Mutations of a minibinder against a frog surfactant protein D-like target

The starting design was a 78-residue minibinder with three helices, modelled with its second helix lying against the target, the pulmonary surfactant-associated protein D-like protein of Rana temporaria. All structures and all effects on binding were computed predictions, and none was measured.

Target sequence: MKAQQVFCVIFLYVTFVTSHSVVQLTKFGEDGVKPRAVSSPLCTGCEDLREKVKALDEQQKELKTAFLFFKGRAKSGDKIYLSDGEQGNFENARERCTKAGGQMASPTNAEENEAIRFIINQYNVDSYLGINELEELGTYRYPGGLAISFTNWNVNEPNNFEGRQENCVEMQNTGRWNDIVCASTRLIICEFSITRL

Starting design: SEKKEVLESIARRFRRLLERLAKDGRLTPFRVILAFIYYGHEIADYVDENMTDDDEDEIEEAKNAMISIALEFMALAQ

Computed backbone of the complex, before any changes:
Amino acid sequence: MKAQQVFCVIFLYVTFVTSHSVVQLTKFGEDGVKPRAVSSPLCTGCEDLREKVKALDEQQKELKTAFLFFKGRAKSGDKIYLSDGEQGNFENARERCTKAGGQMASPTNAEENEAIRFIINQYNVDSYLGINELEELGTYRYPGGLAISFTNWNVNEPNNFEGRQENCVEMQNTGRWNDIVCASTRLIICEFSITRL
Amino acid sequence: SEKKEVLESIARRFRRLLERLAKDGRLTPFRVILAFIYYGHEIADYVDENMTDDDEDEIEEAKNAMISIALEFMALAQ
Repeated sequence: MKAQQVFCVIFLYVTFVTSHSVVQLTKFGEDGVKPRAVSSPLCTGCEDLREKVKALDEQQKELKTAFLFFKGRAKSGDKIYLSDGEQGNFENARERCTKAGGQMASPTNAEENEAIRFIINQYNVDSYLGINELEELGTYRYPGGLAISFTNWNVNEPNNFEGRQENCVEMQNTGRWNDIVCASTRLIICEFSITRL
Repeated sequence: SEKKEVLESIARRFRRLLERLAKDGRLTPFRVILAFIYYGHEIADYVDENMTDDDEDEIEEAKNAMISIALEFMALAQ
């Protein structure tokens, strides 16, 4: 209850900022905004209404995004993990997380591993980790290139099942890791460091 | 009270982080949201472990302080 109430305020704040930003942007854009096909030729004020409808639509999209962040969030130490439920292959996940200013979730200890597992259980979809051996076969590294020190492999993993190039890593809802083909589709979870923001 | 002081300390750390980001020219709306989520978790954890419905006024004050800080720095980030 109390945690959810605090986070609902992010939701309202995003709504307020979005509405305010759209109004500021339309000040300049009113000279260049074209009527859309839905405008009525009989309404001299229809352009103002159309801009308000557009603003409400953008606000709804941002509210939905903020809601998804409330659902797919966890914290451990100085890190926060976020997901909006989107799935993709390894490159999709890497690009998404780096574009957001973070990196793919990459646990360095059991507490971090548990935080990521919590999000997996919210979506019930196995997740990519940023840990991989793409740079050098046989050596698993964090996204920054350091060799991993913490592991939580499933029994008999990593196995690079014969004839398959399983250079990427997933976490299952048990918190255990498997190697997988990097083209596989998995949940995208990003991590951000509060102390290095 | 001691509980109130803990909540106020969390809000102060939230503000200090945002002040540092602003000073360094790295304040963005997304970073305000990340910091809010992080320190909101800190408050939620403390409340769940140490507080009850009898503490509703202190919890509401902490919520309002966090909101006020977030709004201030979101406006600055724009």

Near the beginning of helix 2, binder L34 sat in a hydrophobic patch formed by target I80, L82, F192 and L197. Binder F30 also met target F192, and binder L21, R26 and R31 gathered around L197, the last residue of the target. Further along, binder I37 touched target I80, while binder Y38, H41 and E42 surrounded target K75. Binder F36 and A44 reached the target's N-terminal helix.

The first design carried Y38L, in the middle of helix 2, and its bond with the target was predicted to be far weaker than that of the starting design. Binder Y38 had rested against target K75, D78 and I194 and formed a hydrogen bond to the backbone of target G77. With leucine, the binder could not be placed reliably. Leucine is hydrophobic but has neither the ring nor the hydroxyl of tyrosine, which suggested that this site needed more than a nonpolar side chain.

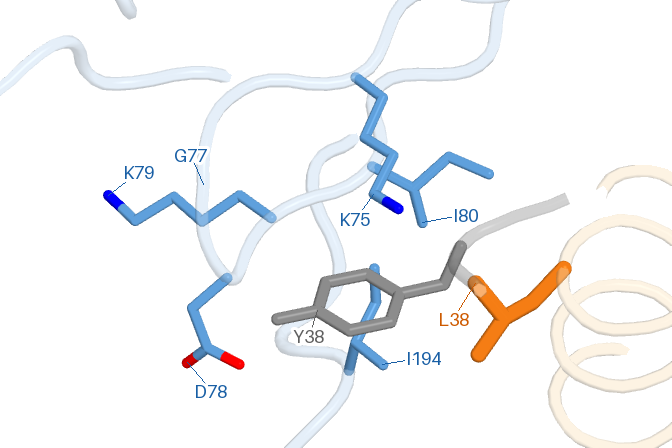
Y38L is shown with target K75, G77, D78 and I194, with the old side chain in gray, the new one in orange and target residues in blue. Dashes in these pictures mark polar contacts in a single prediction; some don't hold up in repeat predictions, and the text doesn't count them.

The L17H+R31K+L34A design was predicted to be a far worse binder than the starting design. Binder L17, in helix 1, had only grazed target I194 and L197, whereas binder R31 had leaned on target L197 and binder L34 had filled the hydrophobic patch. No dependable arrangement of the complex emerged. Cutting L34 back to alanine may have left that patch uncovered, but its effect could not be separated from those of the other mutations.

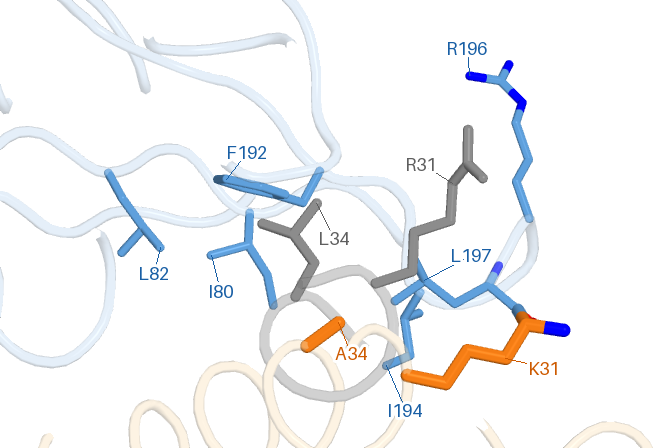
L34A and R31K are shown with target I80, L82, F192 and L197.

After Y38H, the binder showed a computed loss in affinity relative to the starting design. Its position on the target became uncertain, so no contacts could be assigned to the histidine. Histidine is aromatic and can form hydrogen bonds, but it is shorter and more polar than tyrosine, and probably could not both cover target K75 and I194 and reach the backbone of target G77.

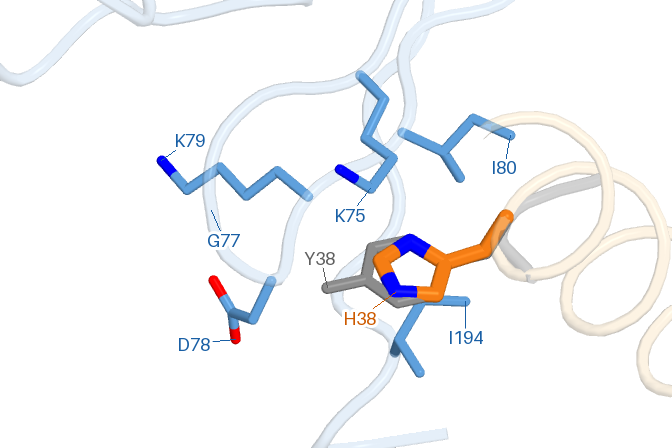
Y38H is shown with target K75, G77, D78 and I194.

Carrying F73I, in helix 3, the modelled complex appeared about as stable as that of the starting design. Neither phenylalanine nor isoleucine made a lasting contact with the target, which was consistent with the neutral result, although the binder changed its pose. The mutation was not kept.

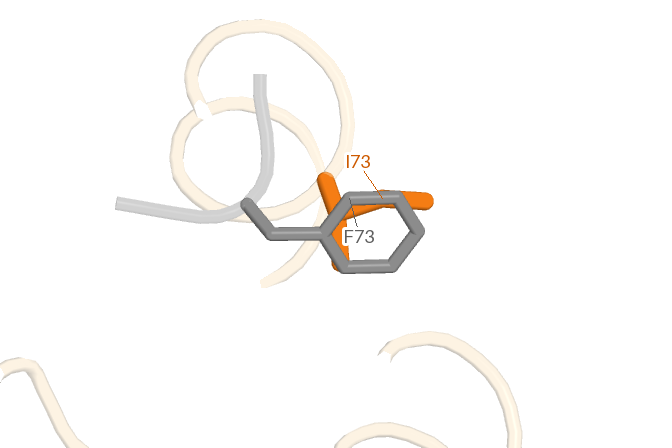
F73I is shown with no target residue close enough to be drawn.

In the prediction, R20H+I37K+Y38E seemed to hurt binding severely compared with the starting design. Binder R20, in helix 1, had only brushed target I194 and T195, but binder I37 had covered target I80 and binder Y38 had held the target loop around G77. The variant had no well-defined binding position. A lysine facing a hydrophobic surface and a glutamate near target D78 were both plausible penalties, though neither was tested alone.

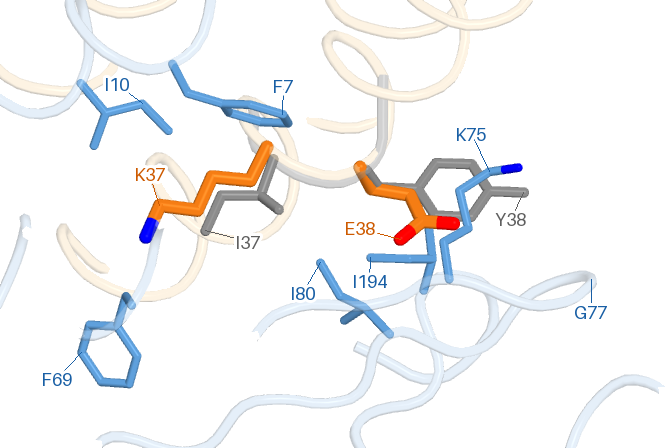
Y38E and I37K are shown with target F7, K75, G77, I80 and I194.

In the I37M+Y38Q+I67L design, the predicted bond with the target was far weaker than in the starting design. Binder I37 had touched target I80, and binder I67, in helix 3, had no consistent partner. The new model was too uncertain to show contacts. Loss of the Y38 ring was a likely contributor, given the earlier single mutations there, so the result said little about the other two changes.

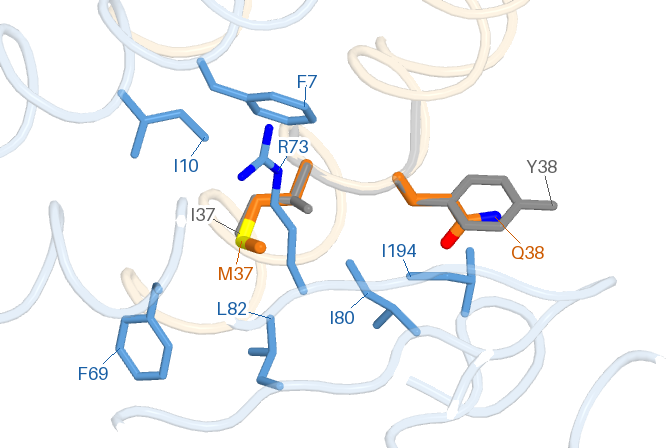
I37M and Y38Q are shown with target F69, R73, I80, L82 and I194.

The G40Y+K63I+M74F design was predicted to be about as good a binder as the starting design. The pose shifted, and binder position 40 in helix 2, where glycine had scarcely reached target F7, now laid a tyrosine against target F67. In helix 3, binder I63 met target K64, whereas the original lysine had no regular contact, and position 74 remained unengaged. The new contacts came with no net benefit, and the mutations were dropped.

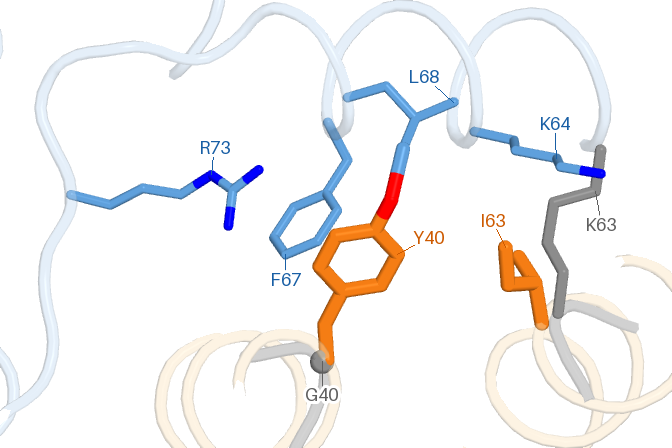
G40Y and K63I are shown with target K64, F67, L68 and R73.

After M74P, the computed affinity was roughly on a par with that of the starting design. Neither residue at this helix 3 position held a contact with the target, though the pose moved. Proline usually disturbs a helix, and it may have been tolerated because it lay near the end of the binder and outside the interface. The starting design remained the best design so far.

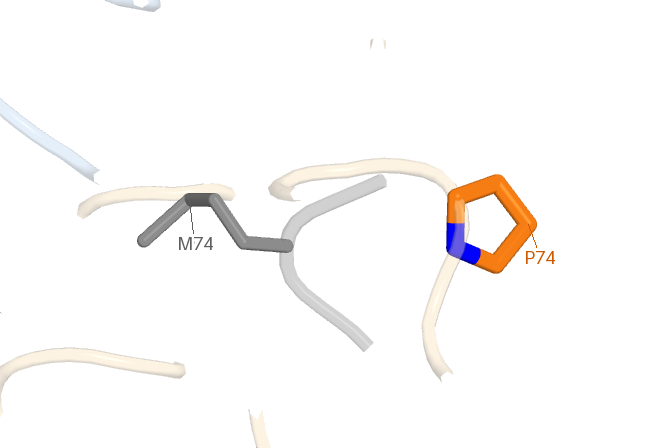
M74P is shown with no target residue near enough to be included.

Carrying R31M, the modelled complex appeared less stable than that of the starting design. Binder R31, early in helix 2, had lain against target L197, and with methionine the binder had no trustworthy placement. Methionine keeps a long, flexible chain but lacks the charge, so an attraction to the target's C-terminus may have been lost. The arginine had shown only a packing contact, however, which left that explanation tentative.

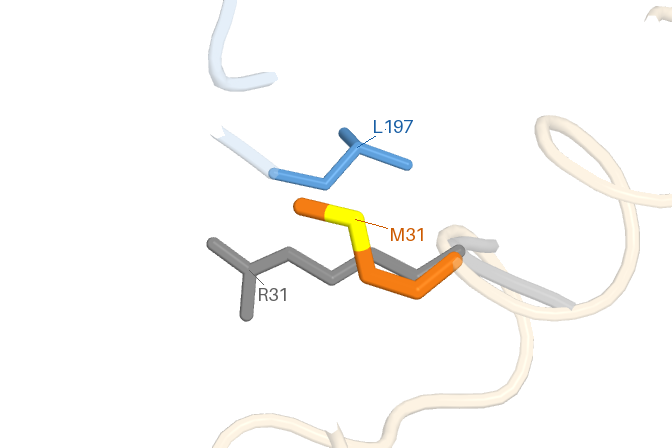
R31M is shown with target L197.

The E42F mutation, in helix 2, seemed neutral for predicted binding relative to the starting design. Binder E42 had formed a salt bridge with target K75, whereas the phenylalanine found no stable partner. The binder shifted, and its H41 gained a contact with target A74. Either the salt bridge contributed little or the rearrangement made up for it. The mutation was not carried forward.

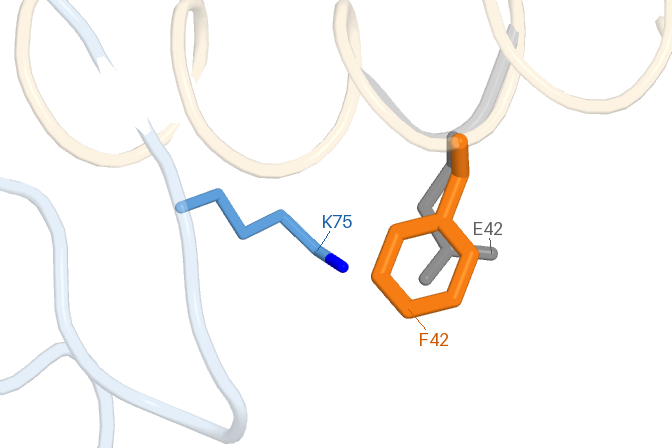
E42F is shown with target K75.

In the K63F design, the bond with the target was predicted to be stronger than in the starting design. The lysine in helix 3 had made no persistent contact, but the phenylalanine settled against A3, V6, F7 and I10 on the target's N-terminal helix. In the adjusted pose, binder F36 gained target V14, binder I37 gained target F11, and binder Y38 gained target I80. An aromatic ring probably suited this nonpolar helix face better than a charge did, and drew helix 3 into the interface. The K63F variant became the best design so far.

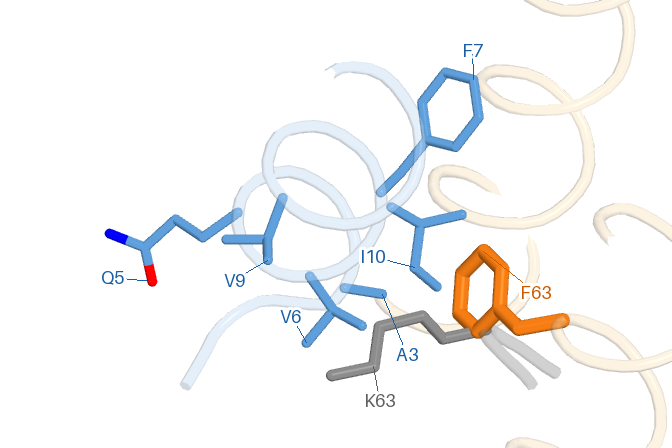
K63F is shown with target A3, V6, F7 and I10.

Adding D48E gave a worse predicted binder than K63F alone. Binder D48, late in helix 2, had touched target K2 and A3 and formed hydrogen bonds to the backbone of target A3 and Q4. Glutamate maintained none of these. The pose changed, separating binder F36 from target F7, binder I37 from target F11, and binder Y38 from target I80. Because the charge was unchanged, the shorter reach of aspartate was probably what matched the start of the target helix.

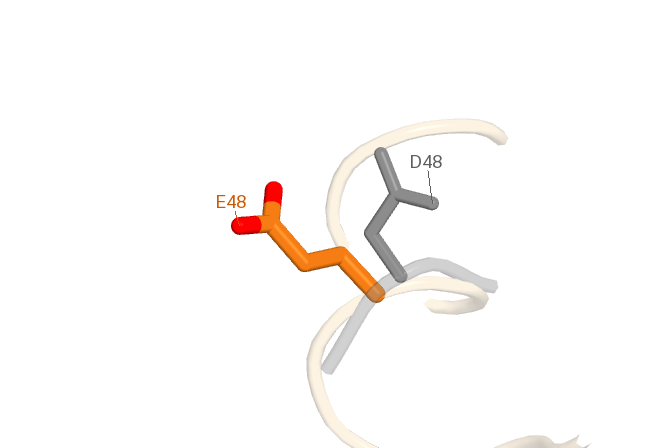
D48E is shown with no target residue close enough to be drawn.

After Y38W, the binder showed a large predicted loss in affinity relative to the best design so far. The tyrosine had fitted among target K75, D78, I80 and I194 while bonding to the backbone of target G77, and the tryptophan variant could not be positioned with confidence. A larger ring was evidently no substitute, which pointed to the particular shape and hydroxyl of tyrosine.

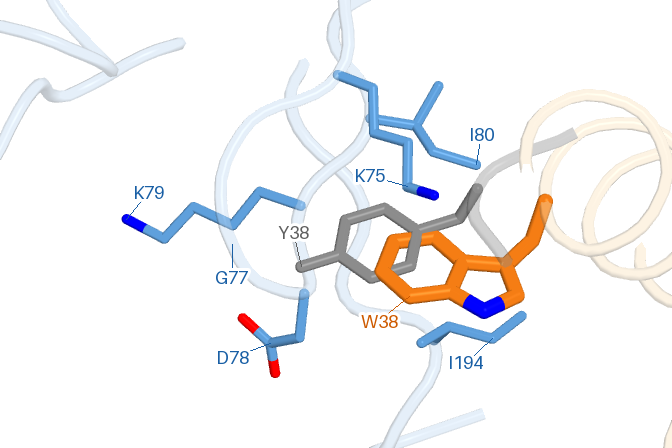
Y38W is shown with target K75, G77, D78, I80 and I194.

Carrying I33L+H41L+I67Y, the modelled complex appeared more stable than that of the best design so far. In helix 2, binder L33 kept the isoleucine's contact with target F11 and added target T15. Binder H41 had formed hydrogen bonds to target Q4 and R73 and touched target F7, whereas leucine packed against target Q4, F7 and K75. In helix 3, binder Y67 retained target I10 and V14 and extended to target Y13. Elsewhere, binder D45 gained a salt bridge with target K75, while binder D48 lost target K2 and its hydrogen bond to target Q4. Broader coverage of the target helix may have outweighed the lost hydrogen bonds, but no single mutation could be credited. All three were kept alongside K63F.

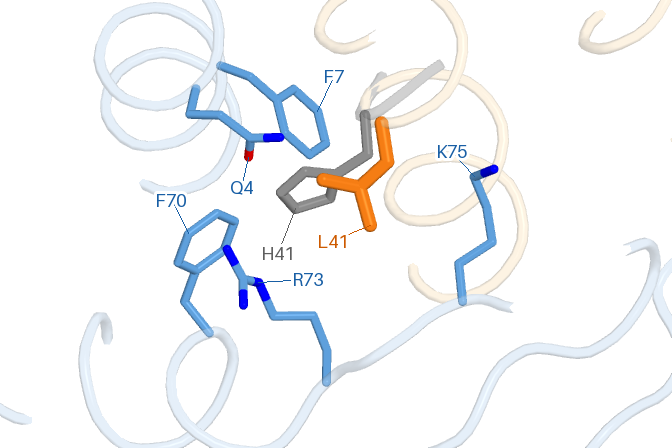
H41L is shown with target Q4, F7, F70, R73 and K75.

On this background, I37M seemed to help predicted binding. Binder I37 had contacted target F11, R73 and I80, and methionine kept these while also reaching target F69, F70 and L82. Binder L41 gained target F70, and binder D48 recovered target K2 and the hydrogen bond to target Q4. The longer, unbranched chain apparently reached further into the hydrophobic region between the target's helices and strands. The earlier loss with I37M+Y38Q+I67L may therefore have reflected the accompanying mutations or the different background. With I37M retained, this became the best design so far.

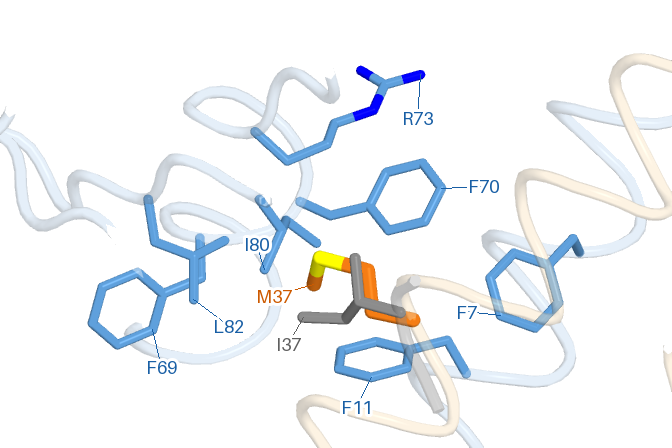
I37M is shown with target F11, F69, F70, R73, I80 and L82.

In the G40V design, the computed bond with the target was far weaker than in the best design so far. Binder G40 had been in marginal contact with target F7, and valine made no steady contact. The binder moved, and although its Y38 gained packing against target G77, binder F36 lost target F7 and V14 and binder M37 lost target F11. The branched side chain may have prevented close approach to the target helix in this pose. Tyrosine had been tolerated here earlier, but with other mutations and in a different pose.

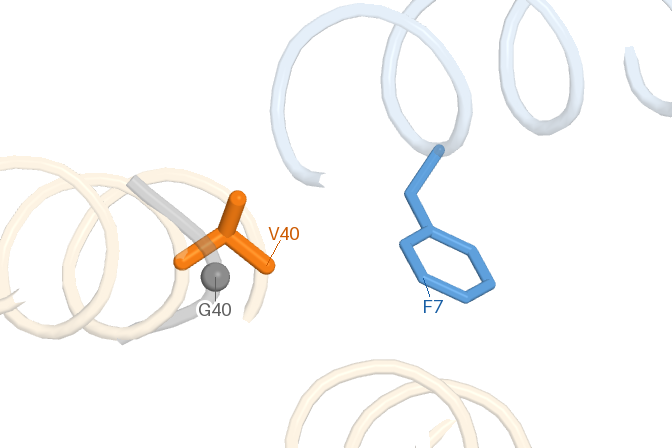
G40V is shown with target F7.

The Y38A design was predicted to be a worse binder than the best design so far. Alanine still touched target I194 but gave up target K75, D78 and I80 and the hydrogen bond to target G77. Binder L21 also lost target L197, binder F30 lost target A100, and binder L41 lost target F70, suggesting that the tyrosine helped to seat the wider interface. Unlike the earlier variants at this position, this one retained a defined pose, perhaps because the enlarged interface could hold it in place. The tyrosine was kept.

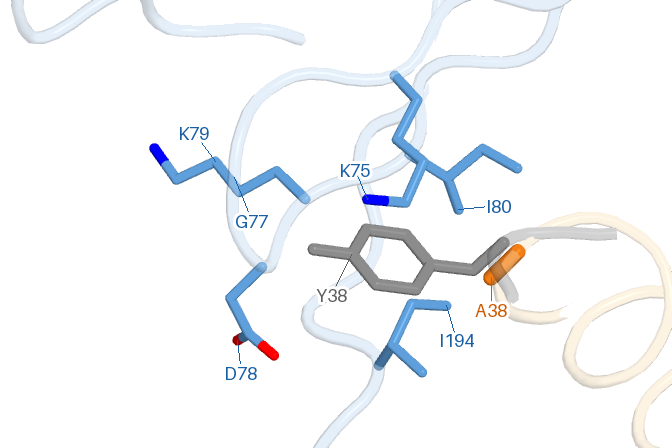
Y38A is shown with target K75, G77, D78, I80 and I194.

The best design overall carried I33L+I37M+H41L+K63F+I67Y. It was predicted to bind far better than the starting design, and its interface was modelled with confidence.

Final design: SEKKEVLESIARRFRRLLERLAKDGRLTPFRVLLAFMYYGLEIADYVDENMTDDDEDEIEEAFNAMYSIALEFMALAQ

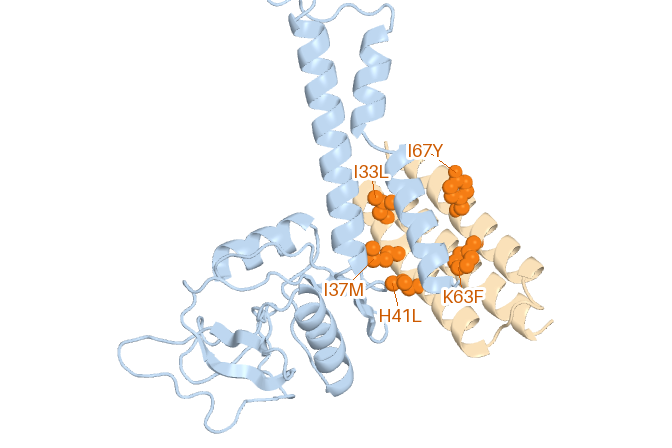
The whole final complex is shown with the target in pale blue, the binder in pale orange and the side chains that differ from the start as orange spheres.

Taken together, the predictions favored a binder that covered both the target's N-terminal helix and its hydrophobic strand surface around I80, L82 and F192. Binder helix 2 carried most of this interface, with leucine at 34 on the strands, a long, flexible methionine at 37 spanning both surfaces, and tyrosine at 38 bonding to the backbone of target G77. The target helix favored nonpolar and aromatic partners, most clearly phenylalanine at binder position 63, supported by binder F36 and by binder L33, L41 and Y67, which were beneficial as a group. At the edges, the predictions preferred arginine to methionine at binder position 31, beside target L197, and aspartate to glutamate at binder position 48, against the start of the target helix.

The tested mutations at binder positions 42, 73 and 74 made little predicted difference in the starting background. The changes to avoid, according to the predictions, were replacing binder Y38 with either a smaller or a larger side chain, lengthening binder D48, exchanging binder R31 for methionine, and putting valine at binder G40. Shortening binder L34 and placing a charge at binder position 37 also looked unfavorable, although both were seen only in combination with other mutations.